Biochemist: The target is a putative DNA-binding protein from Streptomyces, and the stretch used here may be only one of its domains.
Target sequence: MYVQIAEHIADQIRAGSLPVGARLASEPDLAAHYGVGINTLRRAIRELRERGVADTVPAKGTYVIAMPESSTGG
Starting binder, a 77-residue minibinder: GPPAPVDNAVDDLVDIHEDPSLSRAEQRRQAMRMVRILEAALRSGGRRRLRRYLRRQGPEFARKFRRAFRKYRRLLQ

This is the structural model for those sequences.
């Protein structure tokens, strides 16, 4: 579940609908949007942070900081 | 509508810089992250958007932002 959410967000970044520097919707709003619990949504965001695509600023939210790498192995 | 690439980050940097509830250490950590975010946006083509946004906010706000941006960028070095 959380991997698919992370890839969906990454696809929006690749498509330009979430440009580098943009702030994502709040974690509660994103969890509601994807129909998941807050912990599942947070795992998806953590995945993006570990990939260097997003950074979370306390009390402000999560920002896009880089274009995702290609999701394909080749 | 789709989020703007610089507008929120500019606002958040000024808010962090002026937030009396943050310890100095928390303020620096959060502000330095915002500067990194802004620098990434500027490298990705956000410079014209930044200039337009600051112009719309007016000279007083633009001065606050530029002071904060220079202060925390210096700390990243």
């Amino acid at each position: 579940m959380y991997v698919q959410i992370a890839e969906h967000i990454a696809d929006q970044i690749r498509a330009g609908s979430l440009p580098v520097g943009a702030r994502l919707a709040s974690e509660p709003d994103l969890a509601a949007h994807y129909g998941v619990g807050i912990n599942t949504l947070r795992r998806a965001i953590r995945e993006l942070r570990e990939r260097g695509v997003a950074d979370t600023v306390p009390a402000k939210g999560t920002y896009v900081i880089a274009m995702p790498e290609s999701s394909t192995g080749g | 509508g789709p989020p703007a690439p610089v507008d929120n980050a500019v606002d958040d940097l000024v808010d962090i810089h002026e937030d009396p509830s943050l310890s100095r250490a928390e303020q620096r950590r959060q502000a330095m992250r915002m500067v990194r975010i802004l620098e990434a946006a500027l490298r990705s083509g956000g410079r014209r958007r930044l200039r337009r946004y600051l112009r719309r906010q007016g000279p007083e706000f633009a001065r606050k932002f530029r002071r904060a941006f220079r202060k925390y960028r210096r700390l990243l070095q």
Every structure and every verdict on binding here is computed, inferred from how good the modelled interface looks, and none of it is measured. The first round makes two mutations in the starting design, D15P+M34E, one in helix 1 and one in helix 2. How does the pair fare?

Structural biologist: Predicted binding is much weaker, so the starting design stays the template. There, the binder's Asp15 forms a salt bridge with the target's Lys60, and its Met34 packs against the target's Val57 and Tyr63. With both mutations, the model no longer places the binder with confidence, so the new contacts can't be read. A likely reason is charge: Pro15 cannot pair with Lys60, and Glu34 brings a negative charge to a greasy patch. The two effects can't be separated.

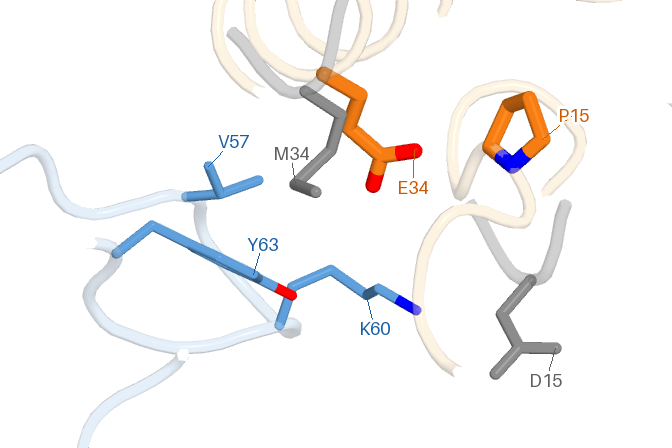
D15P+M34E in close-up, with the old side chains in gray, the new ones in orange and the target's Val57, Lys60 and Tyr63 in blue. Throughout, dashed lines are the polar contacts of just the one model drawn; a bond that most other predictions lack is treated as absent in the text.

Biochemist: Next is a single mutation on the same template, I37M in helix 2. Both side chains are hydrophobic and similar in size. Does the swap matter?

Structural biologist: It is predicted to be strongly damaging, and the template stands. Ile37 packs on the target's Tyr63, while the Met37 version has no dependable pose. Nothing else changes in this round, so the loss belongs to this position. Perhaps the flexible, unbranched methionine fills the space less well than the compact isoleucine, but the contacts can't confirm that.

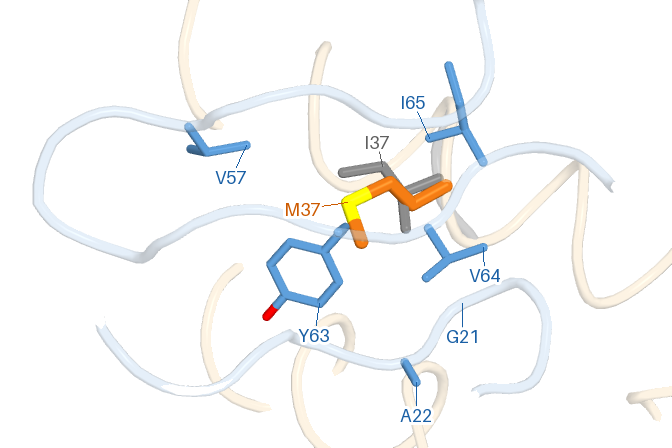
I37M, with the variant laid onto the earlier design's pose, near the target's Gly21, Ala22, Val57, Tyr63, Val64 and Ile65.

Biochemist: The same position comes up again, now with a helix 1 partner: A9I+I37Y. Both side chains get bigger. What happens?

Structural biologist: Predicted affinity is far lower, and neither mutation is kept. In the template, Ala9 and Ile37 both pack on the target's Tyr63, one from each helix. The double mutant loses its confident placement. Extra bulk on both sides of the same tyrosine probably crowds it, though either mutation alone might be enough to do the harm.

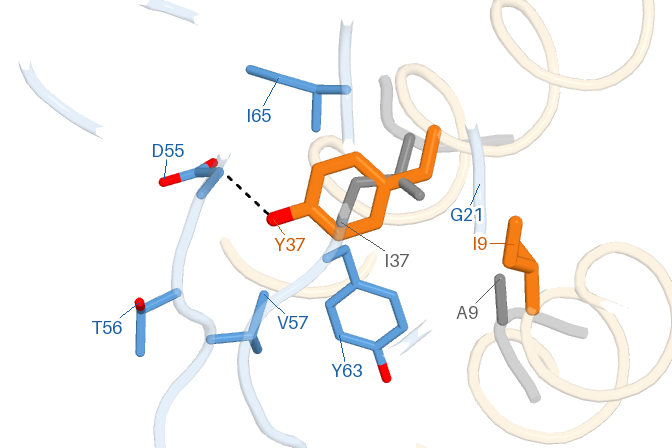
A9I+I37Y in close-up, with the target's Gly21, Asp55, Thr56, Val57, Tyr63 and Ile65.

Biochemist: Now P3W+N8Y, which puts one aromatic in the N-terminal loop and another in helix 1. Is that good for binding?

Structural biologist: No, the pair is expected to reduce affinity sharply, and the template is unchanged. Pro3 packs on the target's Leu18 and Ala22. Asn8 packs on Arg23 and Tyr63, and its backbone hydrogen-bonds to Tyr63. With Trp3 and Tyr8, no reliable interface is modelled. Size is the plausible problem, since two small or medium residues in close contact become large rings, but the round doesn't say which one matters more.

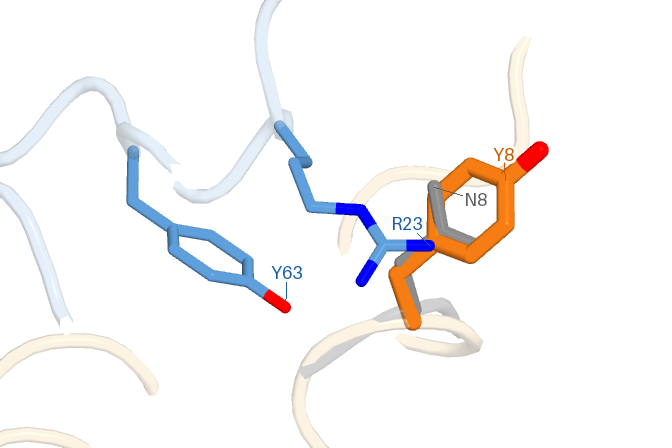
N8Y in close-up, with the target's Arg23 and Tyr63.

Biochemist: A9L+I16F keeps to helix 1 and enlarges two hydrophobic residues. Advantageous or not?

Structural biologist: Damaging, by a wide margin, according to the prediction, so the template carries on as it was. Ala9 sits against the target's Tyr63, and Ile16 packs on Lys60. Once they become Leu9 and Phe16, the pose can't be trusted. Crowding at Tyr63 would fit, as it would for A9I, but I16F may share the blame.

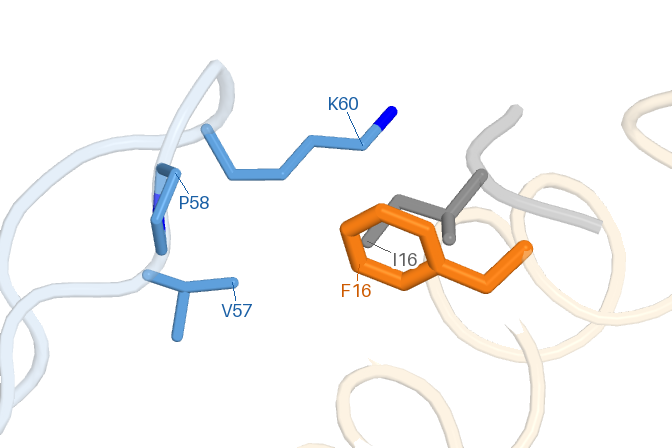
I16F in close-up, with the target's Val57, Pro58 and Lys60.

Biochemist: Then N8A+A41M, where helix 1 loses a polar side chain and helix 2 gains a long one. How does that come out?

Structural biologist: Predicted binding drops steeply, and both mutations are discarded. Asn8 contacts the target's Arg23 and Tyr63, whereas Ala41 only comes near Val20 and Gly21. The variant has no confident placement. Ala8 offers little to a charged arginine, and Met41 may be too large for a spot where alanine has only light contact. Either could explain the loss.

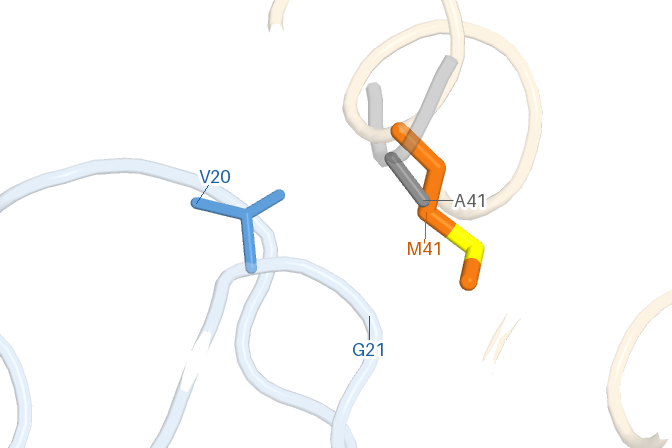
A41M in close-up, with the target's Val20 and Gly21.

Biochemist: P3A+A9P moves a proline's worth of shape out of the loop and into helix 1. What does the prediction say?

Structural biologist: Much weaker binding, and no change of template. This time the contacts are readable. Ala3 loses the packing on the target's Leu18 and Ala22 and has only slight contact with Ser17. Pro9 still packs on Tyr63 and adds Gly21, and the binder's Ala40 picks up Ile65. Those gains evidently don't compensate. Proline is a poor fit within a helix, which may add to the lost loop packing, but the two causes remain tangled.

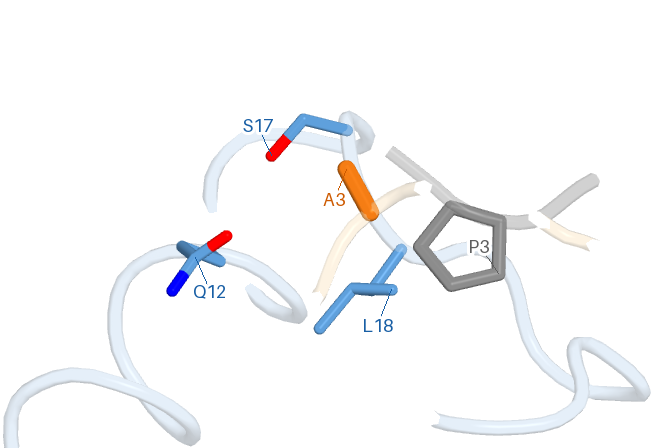
P3A, with the old binder laid onto the new pose, near the target's Gln12, Ser17 and Leu18.

Biochemist: P5N+R33A takes a proline out of the loop and a positive charge out of helix 2. Does the interface notice?

Structural biologist: Hardly. The pair is predicted to be tolerated, with affinity about level, so the template is kept. Pro5 packs on the target's Pro19, while Asn5 lies loosely near Pro19, Val20, Gly21 and Ala22. Arg33 makes only slight contact with Asp55, Thr56 and Val57, and Ala33 stays just as loosely near Asp55 and Val57. With so little contact at stake, a flat result is reasonable, although two opposing effects could also cancel.

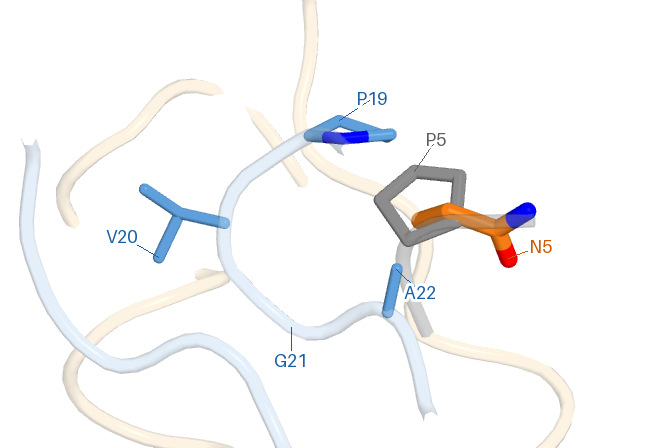
P5N in close-up, with the target's Pro19, Val20, Gly21 and Ala22.

Biochemist: Position 34 returns with a single mutation, M34I, which swaps one hydrophobic side chain for a branched one. What is its effect?

Structural biologist: Predicted binding is stronger, and M34I becomes part of the template. Ile34 keeps the packing on the target's Val57 and Tyr63, and the neighbouring Ile37 now also packs on Gly21. The likely benefit is a more compact, less flexible hydrophobic side chain in the same greasy patch. Because this is a lone mutation, the gain is its own.

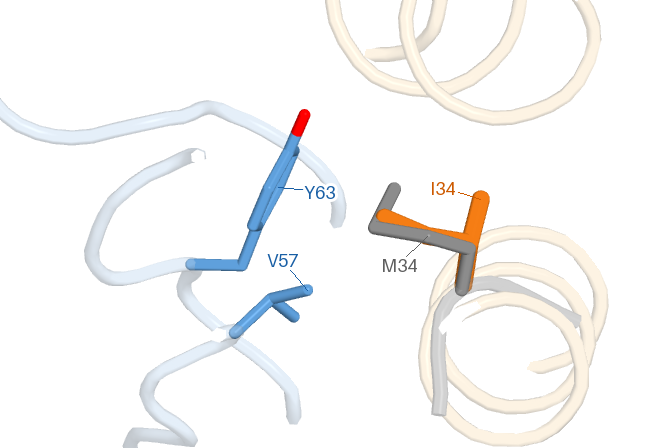
M34I in close-up, with the target's Val57 and Tyr63.

Biochemist: On the M34I template, P3W comes back, now with A40F in helix 2. Does tryptophan fare differently in the new background?

Structural biologist: It does not. P3W+A40F is predicted to be severely damaging, and the template stays at M34I. Pro3 packs on the target's Leu18 here, and Ala40 has faint contact with Val20 and Ile65. The enlarged pair gives no trustworthy pose. Too much bulk at either place is the simplest reading, and it also suits the earlier P3W round, but Trp3 has never been tried alone.

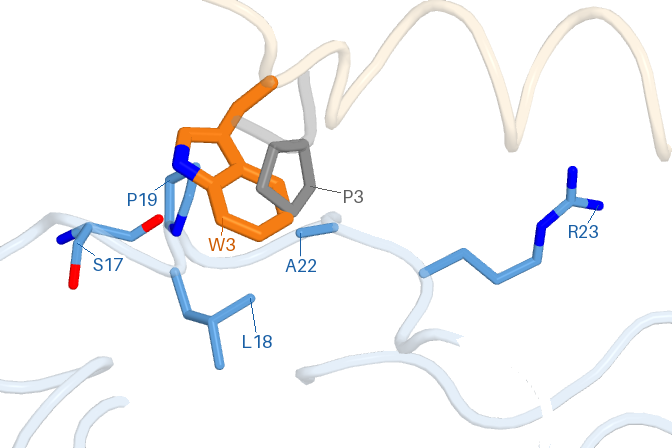
P3W in close-up, with the target's Ser17, Leu18, Pro19, Ala22 and Arg23.

Biochemist: P5R+R33K adds a positive charge in the loop and exchanges one for another in helix 2. Is it an improvement?

Structural biologist: No, predicted affinity is lower, though without a collapse, and the template holds. Arg5 still packs on the target's Pro19 and gains a backbone-to-backbone hydrogen bond with Val20. Lys33 keeps Arg33's salt bridge with Asp55 and its side-chain hydrogen bond to the backbone of Thr56, and it adds packing on Asp55 and Val57. Elsewhere, Ser44 gains Val20, but Pro3 lets go of Leu18 and Ala9 loses its backbone hydrogen bond to Tyr63. Those last losses may explain the decline, but the round can't assign them to one mutation.

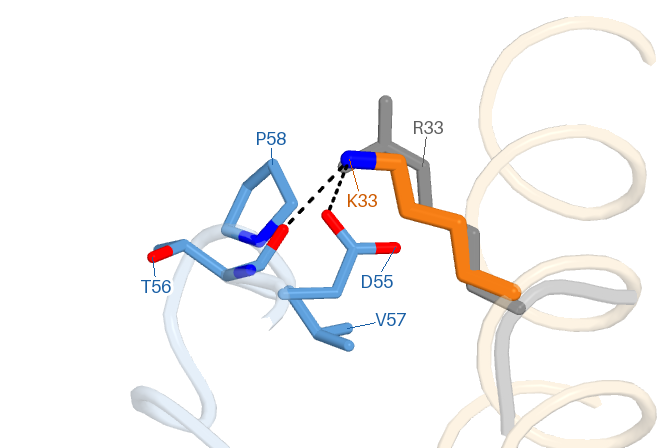
R33K in close-up, with the target's Asp55, Thr56, Val57 and Pro58.

Biochemist: M32R+A68V changes helix 2 and helix 4. Can positions like these affect binding?

Structural biologist: Apparently they can, since the pair is predicted to weaken binding, and it is not kept. Neither residue has steady contact with the target before or after. The changes show up elsewhere: Arg33 loses its hydrogen bond to the backbone of Thr56, and Ser44 gains packing on Val20. That is too little to explain the result, so the cause stays open.

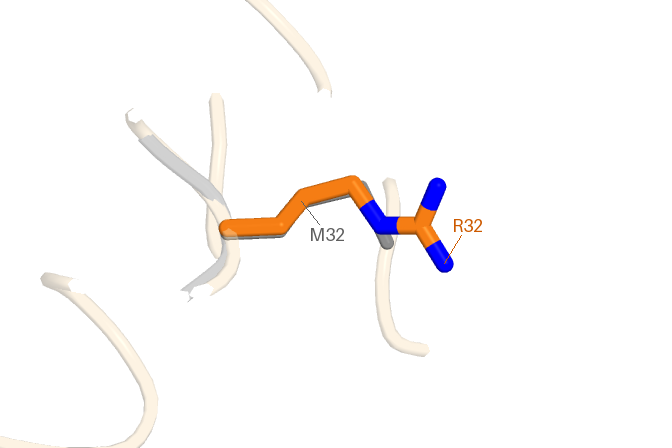
M32R in close-up, with no target residue close enough to be drawn.

Biochemist: A9M+D15Y revisits two helix 1 positions. Could a longer side chain and an aromatic ring work there?

Structural biologist: Not by this prediction, which has affinity falling heavily, and the template remains M34I alone. Ala9 packs on the target's Tyr63 and hydrogen-bonds to it through its backbone, and Asp15 holds its salt bridge with Lys60. The double mutant has no clear pose. Tyr15 lacks the negative charge that suits a lysine, and Met9 is again larger than alanine, so both are suspects.

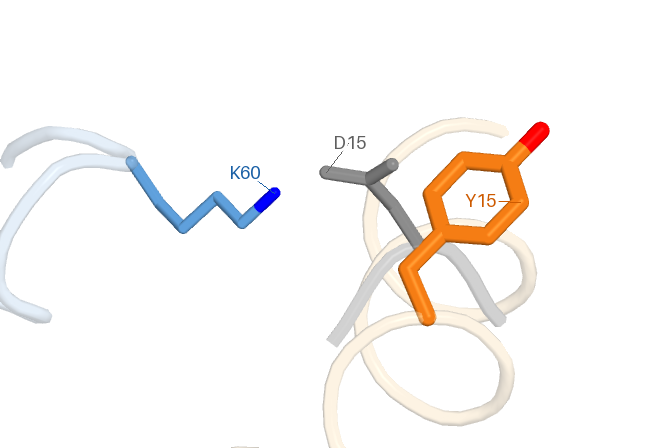
D15Y in close-up, with the target's Lys60.

Biochemist: R33K appears again, this time with Q30Y, also in helix 2. How does Q30Y+R33K do?

Structural biologist: The pair is expected to enhance affinity, and both mutations join M34I in the template. Gln30 packs on the target's Val57, while Tyr30 packs on Pro58, a pairing of ring and proline that is often favorable. Lys33 keeps the salt bridge with Asp55 and packs on Asp55 and Val57, but gives up the hydrogen bond to the Thr56 backbone. So that bond isn't essential, and R33K need not be harmful. How the credit divides is unknown.

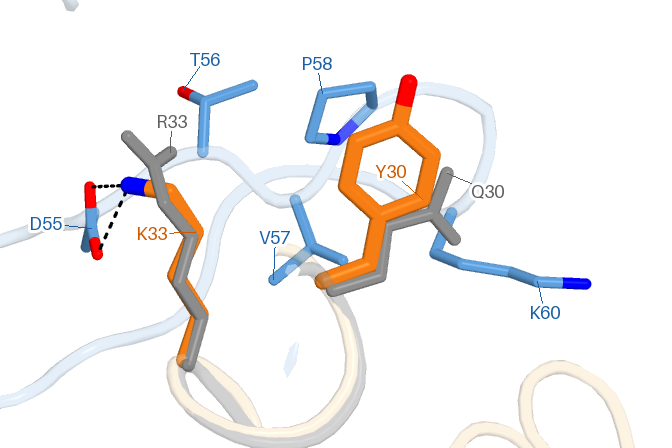
Q30Y+R33K in close-up, with the target's Asp55, Thr56, Val57, Pro58 and Lys60.

Biochemist: V6I+Y30S then tests the new tyrosine, alongside a slightly larger residue in the loop. What follows?

Structural biologist: Weaker predicted binding, so Tyr30 and Val6 both stay. Ser30 has only loose contact with the target's Val57 and Pro58, where Tyr30 packs on Pro58. Lys33 regains its hydrogen bond to the Thr56 backbone, yet the design still falls behind. Position 6 has no steady target contact either way. Losing the aromatic surface is the likelier reason, though V6I isn't excluded.

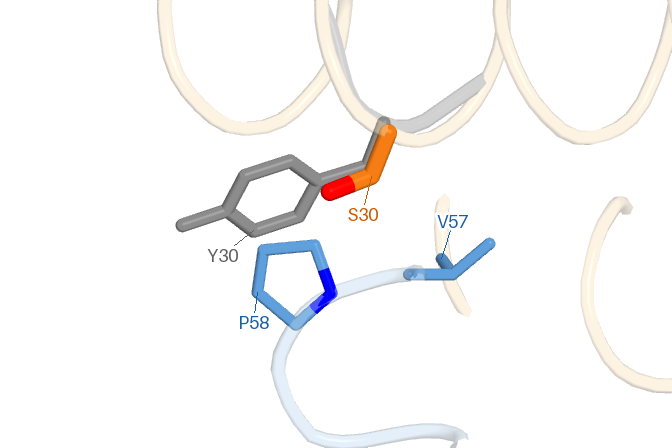
Y30S in close-up, with the target's Val57 and Pro58.

Biochemist: N8D+L76M puts a negative charge in helix 1 and makes a hydrophobic swap in helix 4. Where does that leave the design?

Structural biologist: Ahead of the template, with higher predicted affinity, so both mutations are carried forward. Asp8 retains Asn8's packing on the target's Arg23 and Tyr63 and the backbone hydrogen bond to Tyr63, and it adds a salt bridge with Arg23. Opposite charges make that a sensible gain. Position 76 has no steady target contact before or after, so N8D is the likelier source, but L76M isn't ruled out.

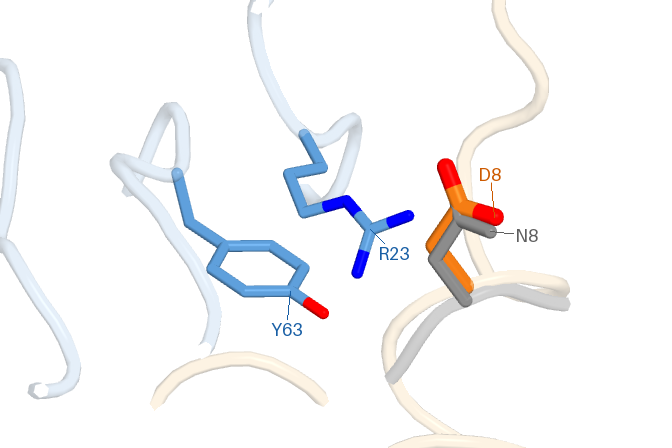
N8D in close-up, with the target's Arg23 and Tyr63.

Biochemist: Which design is the overall best, and what does it carry?

Structural biologist: It is this last one, with N8D, Q30Y, R33K, M34I and L76M, and its predicted binding is far stronger than the starting design's.
Final binder: GPPAPVDDAVDDLVDIHEDPSLSRAEQRRYAMKIVRILEAALRSGGRRRLRRYLRRQGPEFARKFRRAFRKYRRLMQ

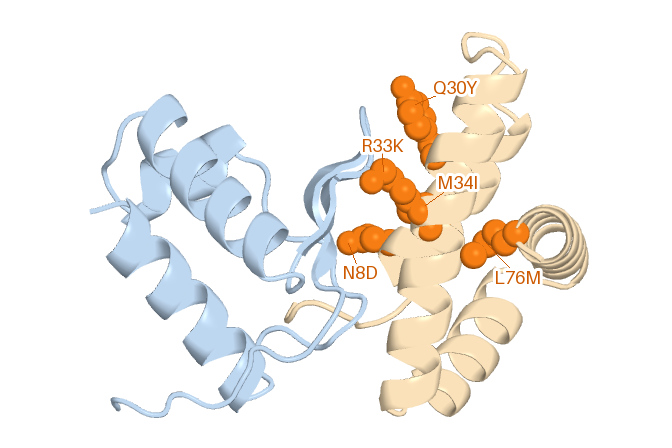
The whole final complex, with the target in pale blue, the binder in pale orange and the side chains that differ from the start as orange spheres.

Biochemist: So what does this target want from a binder?

Structural biologist: The predictions favor negative charge along helix 1, facing the target's basic residues. Asp8 and Asp12 pair with Arg23, and Asp15 pairs with Lys60. Replacing Asp15 with proline or tyrosine goes with heavy losses, always alongside another mutation, and Asp12 is never tested.

Around the target's Tyr63, they favor a close hydrophobic fit. Position 9 looks best as alanine, since isoleucine, leucine, methionine and proline all appear in much weaker designs, though never alone. Position 37 wants isoleucine: methionine fails by itself, and tyrosine fails in a pair. Position 34 also suits isoleucine, which beats methionine on its own, while glutamate there belongs to a failed pair.

Further along helix 2, an aromatic at position 30 seems to suit Pro58, and a positive charge at position 33 can pair with Asp55, although alanine was tolerated there in the starting background. In the loop, Pro3 is best left alone, as neither alanine nor tryptophan has done well. Position 5 is more forgiving: asparagine passes, while arginine comes with a modest loss. What to avoid, then, is bulk against Tyr63, lost negative charge opposite Arg23 and Lys60, and the assumption that residues away from the interface are free to change.